The binder covers a surface of a Prevotella Fic family protein that runs from one face of a helix near the start of the target sequence to an adjoining loop, a strand and the C-terminal tail. Nonpolar side chains lie among charged ones across this surface. The binder is a 120-residue nanobody, and both chains are numbered sequentially, without an antibody numbering scheme. All structures and binding effects here are computed predictions, not laboratory measurements.

Target sequence: MMPTSNHQQKEVLTALLTGERHIQKLMNVCGYKDRDSFRKSVLNVMIEKEWVTMTLPDKPKSKSQRYVITEKDKKEI

Starting nanobody: QVQLQESGGGLVQPGGSLRLSCAASGLTSSNYIMSWYRQAPGKERELVATTAGSGGGSQYADSVKGRFTISRDNAKNTVSLQMNSLKPEDTAVYYCNLLVIGDTHQYHYWGQGTQVTVSS

A model of the two together, with the target as the first chain:
């Protein structure tokens, strides 16, 4: 069973459509309170799938870290 | 085939209101996000409002916060945009957008657009 649901995917991507976000915003839209649990269950999964990209990939837990929607593989119809 | 049909555009005086609607057809998945974008002449298309729809939140461009409200009827695959306190700067073609989230790729589908003109 995958830890990242369609609901979580949609909430994260919806938040990122308006611009880059700090991890706390993404946690809030997904209803998570524990940061490490959110990283494991949602965020890192979406980053591994290349749906979400870190702005500071060398510093994953930086206070300045932001997340953006990945433009790779998107198609305009 | 996925198709989007916008309606509700028109001419309105400053301070007025309009309600846009968009119906999606041809969907084979429920894993999608619905949005409204707009494009004024000579400008790039910009995101106005977006909604996850599954009891999830909505997000808005700063320029429309407090004035516009996006809503979605999941049973009818319809998204609406209530636009209040309209300003001449809101004049644009408004496009419905569907972002379909697949396993490997994500796809944007666009409507043909509906004109909103705010002028005295």

At the start, CDR1 and CDR2 lie along the target helix around K10, T14 and L17, while CDR3 reaches target W51 and the tail from D73 to I77. Each design mutates the parent sequence, meaning the best nanobody so far.

I33Q, in CDR1, is computed to be strongly unfavorable. The isoleucine rests against target K10 and L13, whereas the glutamine variant has no reliably modelled pose. A longer, flexible, polar side chain probably cannot reproduce that fit against the helix.

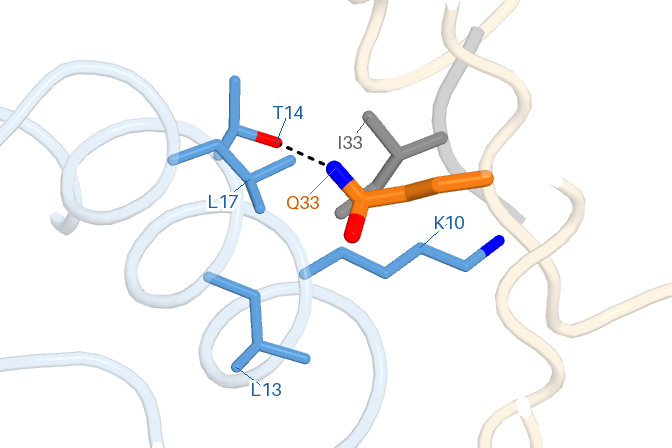
I33Q beside target K10, L13, T14 and L17, with the old side chain gray, the new one orange and target residues blue. Dashes in these pictures mark polar contacts in a single prediction; the text follows the consensus of the predictions, so the two can differ.

S30G/T51W/S54W is also computed to be highly unfavorable. In the parent sequence, S30 of CDR1 makes a backbone hydrogen bond to target K10, while in CDR2, T51 grazes target T14 and S54 has no lasting contact. The variant cannot be placed with confidence. Two bulky tryptophans may be hard to accommodate, but their effect cannot be separated from the glycine's.

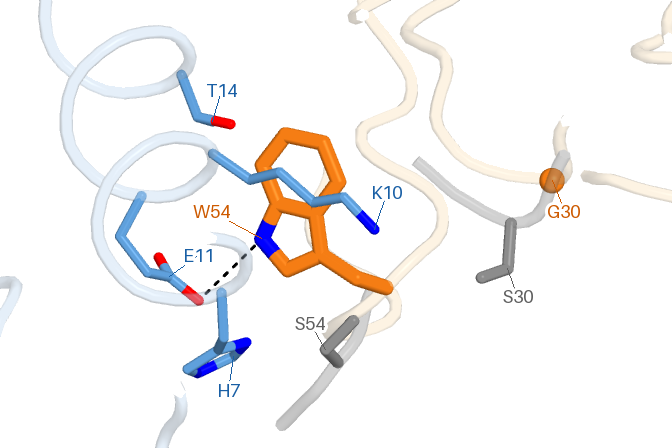
S54W and S30G with target H7, K10, E11 and T14.

For T50S in CDR2, the computed effect is unfavorable. Threonine sits against target T14 and L17, which serine hardly reaches. Binder Q59 also loses its contacts with target T18 and R21, and binder H108 its backbone hydrogen bond with target I77. The threonine methyl group seems to help seat the nanobody on the helix.

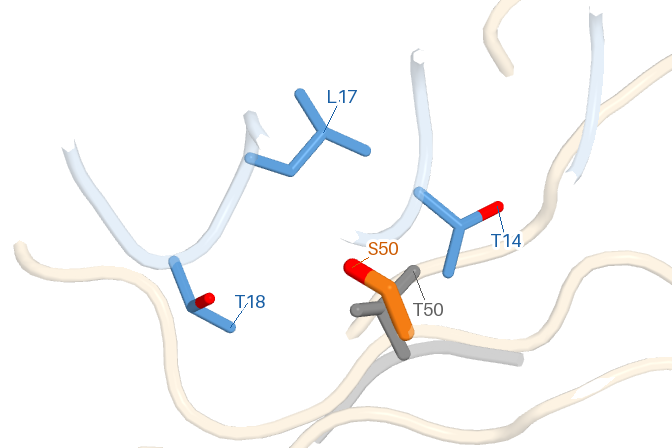
T50S with target T14, L17 and T18.

G56A/Q59L/Y109I comes out as unfavorable, with no dependable pose. Binder Q59 originally lies along target T14, A15 and T18 and hydrogen-bonds to target R21, which a leucine side chain cannot do. Binder Y109 leans on target I77 and binder G56 skims target E11, so the cost could arise at several places.

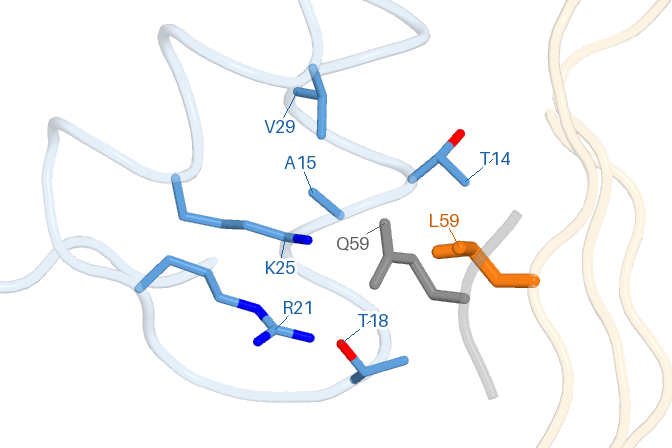
Q59L with target T14, A15, T18 and R21.

The combination G55D/I101P/D103N is computed to be unfavorable. In the parent sequence, CDR3 residue I101 contacts target K10, L13 and W51, while binder G55 and D103 lightly touch target E11 and W51, respectively. An aspartate near E11 could be repelled, but the variant's placement is too uncertain to identify a cause.

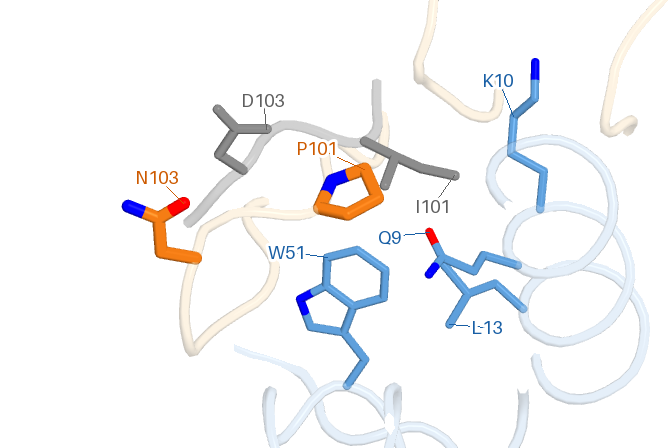
I101P and D103N with target Q9, K10, L13 and W51.

With I33L, the prediction is strongly unfavorable. The original packing against target K10 and L13 gives way to a poorly defined complex. Leucine matches isoleucine in size and nonpolar character, so shape appears to matter at this position.

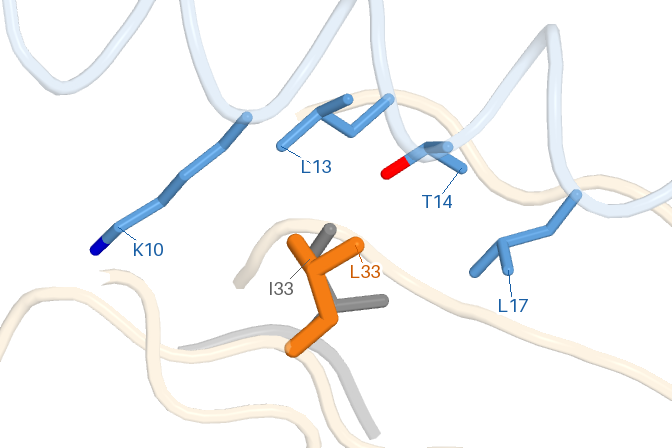
I33L with target K10, L13, T14 and L17.

I33T is computed to be unfavorable. Threonine leaves target K10 and L13 to pack against and hydrogen-bond with target T14. New hydrogen bonds from binder A52 and S54 to target K10 and E11, respectively, do not compensate. Threonine costs less than glutamine or leucine, suggesting that the site prefers branching at the beta carbon, ideally with isoleucine's nonpolar reach.

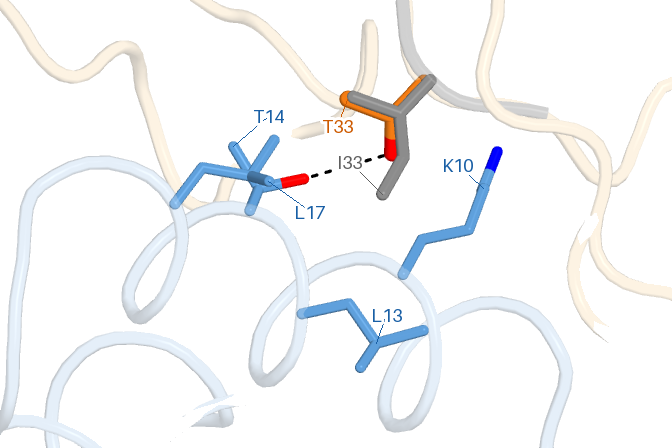
I33T with target K10, L13, T14 and L17.

Q106L, in CDR3, is computed to be favorable and enters the parent sequence. Glutamine only brushes the target, while leucine settles against target L13 and W51 and forms a backbone-to-backbone hydrogen bond with target K75. Binder N31 also gains a hydrogen bond to target N6. Covering a nonpolar patch with a nonpolar side chain is the likely benefit.

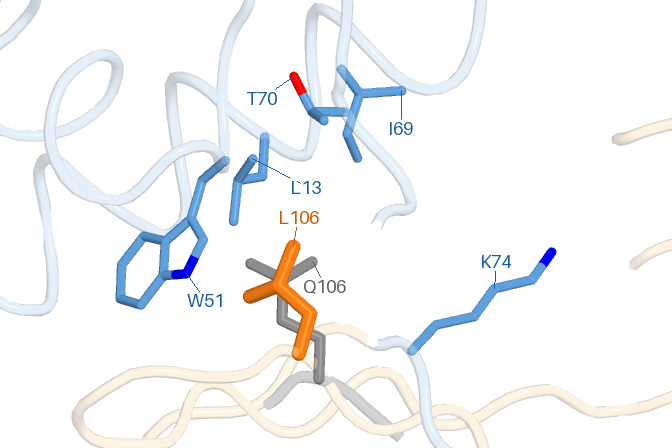
Q106L with target L13, W51, I69, T70 and K74.

S54D/H105R/H108W gives a favorable prediction, and all three mutations are kept. Binder D54 gains a hydrogen bond to target H7 and a salt bridge with target K10, though it sits near the like-charged target E11. In CDR3, R105 turns a glancing contact with target D73 into a salt bridge. Binder W108 gives up histidine's backbone hydrogen bonds to target K75 and I77, but its larger ring spans target L17, I69, D73 and K74. Both charge pairing and broader packing may contribute.

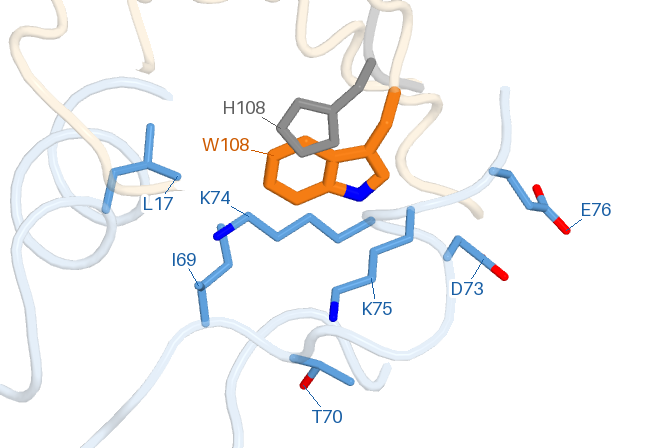
H108W with target L17, I69, D73 and K74.

S35D/D54Y/L106N is computed to be very unfavorable, and no trustworthy pose emerges. It removes the binder carboxylate that pairs with target K10 and makes the side chain covering target L13 and W51 polar. It also puts a charge at binder position 35, close to the nonpolar target L17. Any of these could be costly.

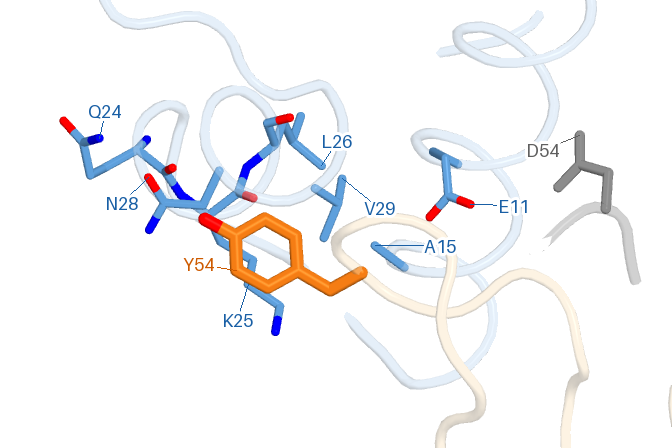
D54Y laid onto the parent sequence's pose, with target residues including E11, A15, Q24 and K25.

G53S, in CDR2, is computed to be neutral and is not retained. Glycine has no steady contact, and serine only grazes target K10. Among other small shifts, binder N31 gains a hydrogen bond to target K10 while binder Q59 loses one to target R21, changes that may cancel.

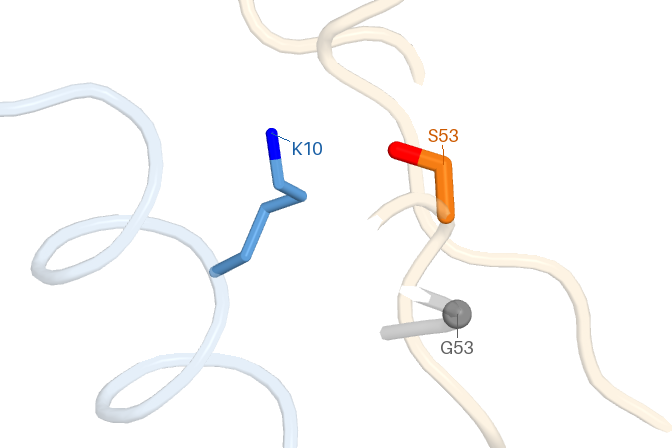
G53S with target K10.

D54E leaves the prediction essentially unchanged, so aspartate stays. The longer glutamate loses the bonds to target H7 and K10 but also escapes the nearby negative charge of target E11. Either these effects offset each other, or the aspartate's contacts add little.

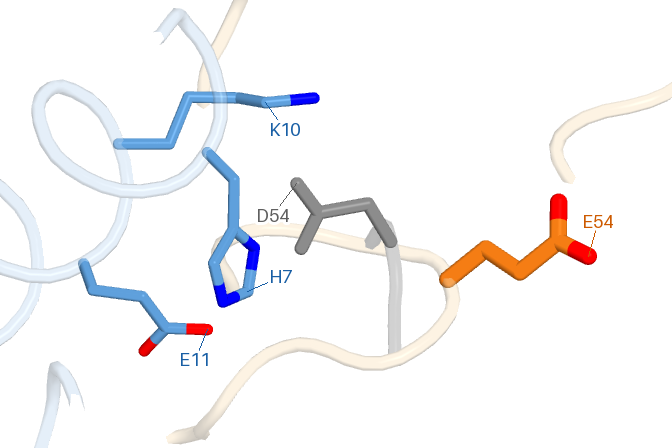
D54E with target H7, K10 and E11.

For G57D/I101T/W108I, the computed effect is strongly unfavorable. Binder T101 keeps target W51 but lets go of target Q9, K10 and L13, and binder I108 no longer reaches target D73. Binder D57 skims target K10 instead of E11 and T14. The nanobody shifts, gaining some contacts while its N31 loses those with target N6 and Q9. No one mutation can be singled out.

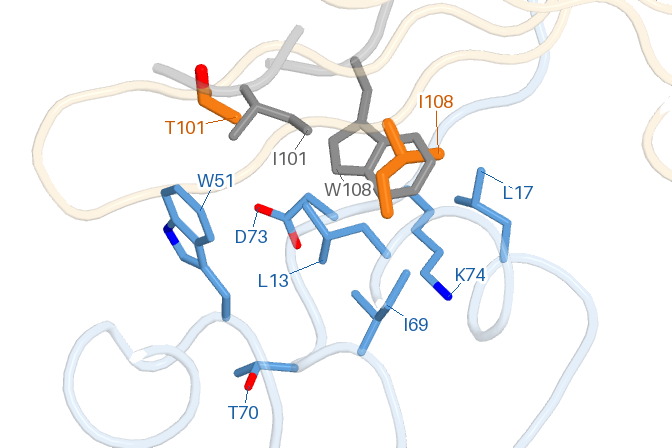
W108I and I101T with target L13, L17, W51, I69, D73 and K74.

S30A/S35V/G102D is likewise computed to be highly unfavorable. Before and after, these positions only lightly touch target K10, L17 and W51, respectively, so their own contacts do not explain the result. The effect may be indirect, since binder N31 loses hydrogen bonds to target N6 and Q9, and binder T50 stops packing against target L17.

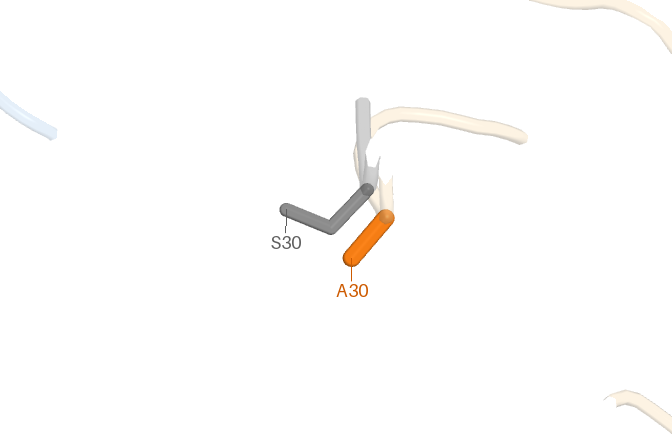
S30A, with no target residue near enough to draw.

G55P/G57V/I101P is computed to be favorable and becomes the parent sequence. The two CDR2 positions still make little or no contact. Binder P101 keeps only target W51 from isoleucine's partners, but the CDR3 backbone gains hydrogen bonds from G102 to target W51 and from R105 to target K49 and W51. Binder N31 loses its hydrogen bonds to target N6 and Q9 here too, so they seem dispensable. Proline may hold CDR3 in a suitable shape, although it is never tested alone and also occurs in the unfavorable G55D/I101P/D103N.

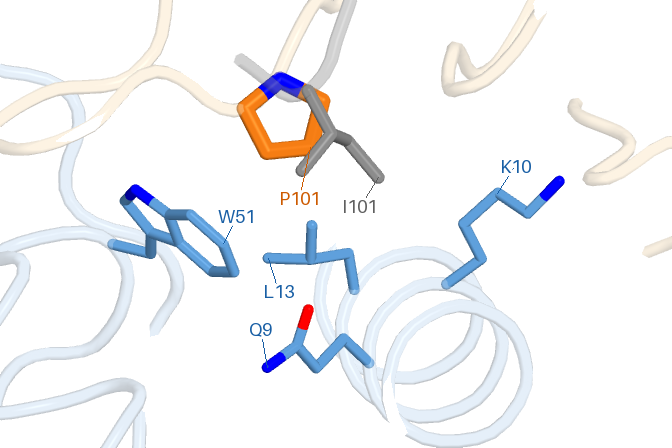
I101P with target Q9, K10, L13 and W51.

N31T/P101I/T104F yields a strongly unfavorable prediction. Isoleucine regains target K10 and L13, while binder positions 31 and 104 remain peripheral. Binder D103 gains a backbone hydrogen bond to target K49, but those from binder G102 to target W51 and binder R105 to target K49 disappear, as does the packing of binder Y37 against target K74. This is consistent with loop shape mattering more than extra side-chain contact, without isolating position 101.

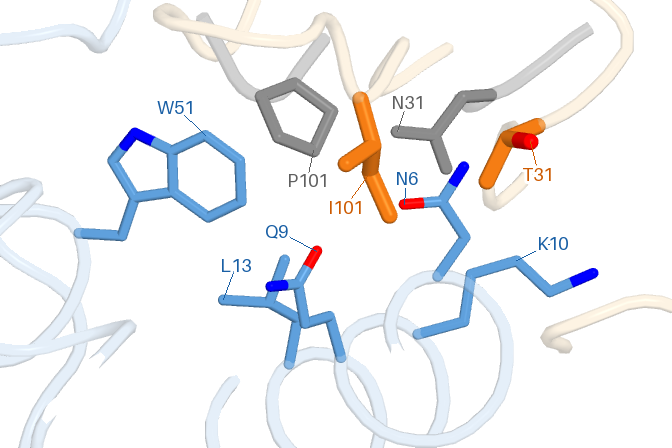
P101I and N31T with target N6, Q9, K10, L13 and W51.

T28E/S29D/L99I is computed to be neutral and is not carried forward. The two CDR1 positions have no steady target contact before or after. In CDR3, isoleucine rests on target L17 much as leucine does, and an added contact between binder I33 and target T14 brings no evident benefit.

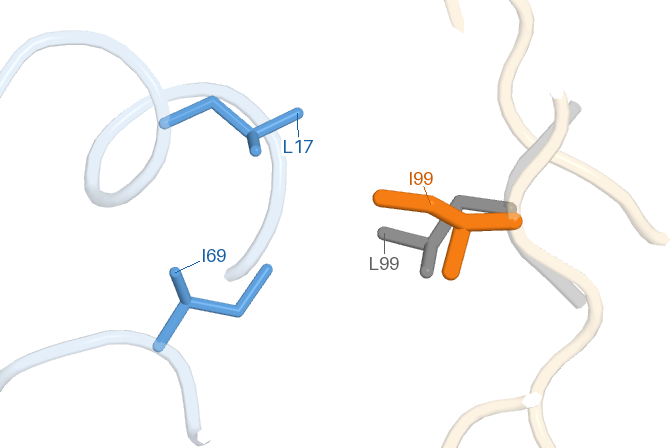
L99I with target L17 and I69.

The best design overall carries S54D/G55P/G57V/I101P/H105R/Q106L/H108W. It is computed to be far more favorable than the starting nanobody, and its interface is predicted with confidence.

Final sequence: QVQLQESGGGLVQPGGSLRLSCAASGLTSSNYIMSWYRQAPGKERELVATTAGDPGVSQYADSVKGRFTISRDNAKNTVSLQMNSLKPEDTAVYYCNLLVPGDTRLYWYWGQGTQVTVSS

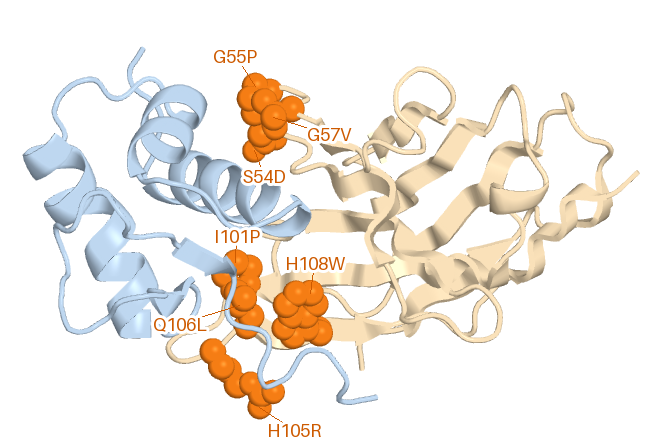
The whole final complex, with the target pale blue, the binder pale orange and side chains that differ from the start as orange spheres.

Against this target, the predictions favor well-fitted nonpolar cover of L13, L17, W51 and I69. On the binder, this means isoleucine at 33, threonine rather than serine at 50, leucine or isoleucine at 99, leucine at 106 and probably a large aromatic ring at 108. At the edges, the best model places binder Q59 along target T14 and T18, with framework L47 on the helix and Y37 and W110 on the tail. It also pairs binder R105 with target D73 and E76 and, with proline at 101, bonds the CDR3 backbone to target K49 and W51, though both features arise in combined mutations.

The predictions disfavor reshaping binder position 33 or trimming position 50. More tentatively, they disfavor combinations that crowd CDR2 with tryptophans, replace binder S35 or G102, make position 106 polar or shrink position 108. Little is expected from serine at binder position 53, glutamate for aspartate at 54, or acidic residues at 28 and 29.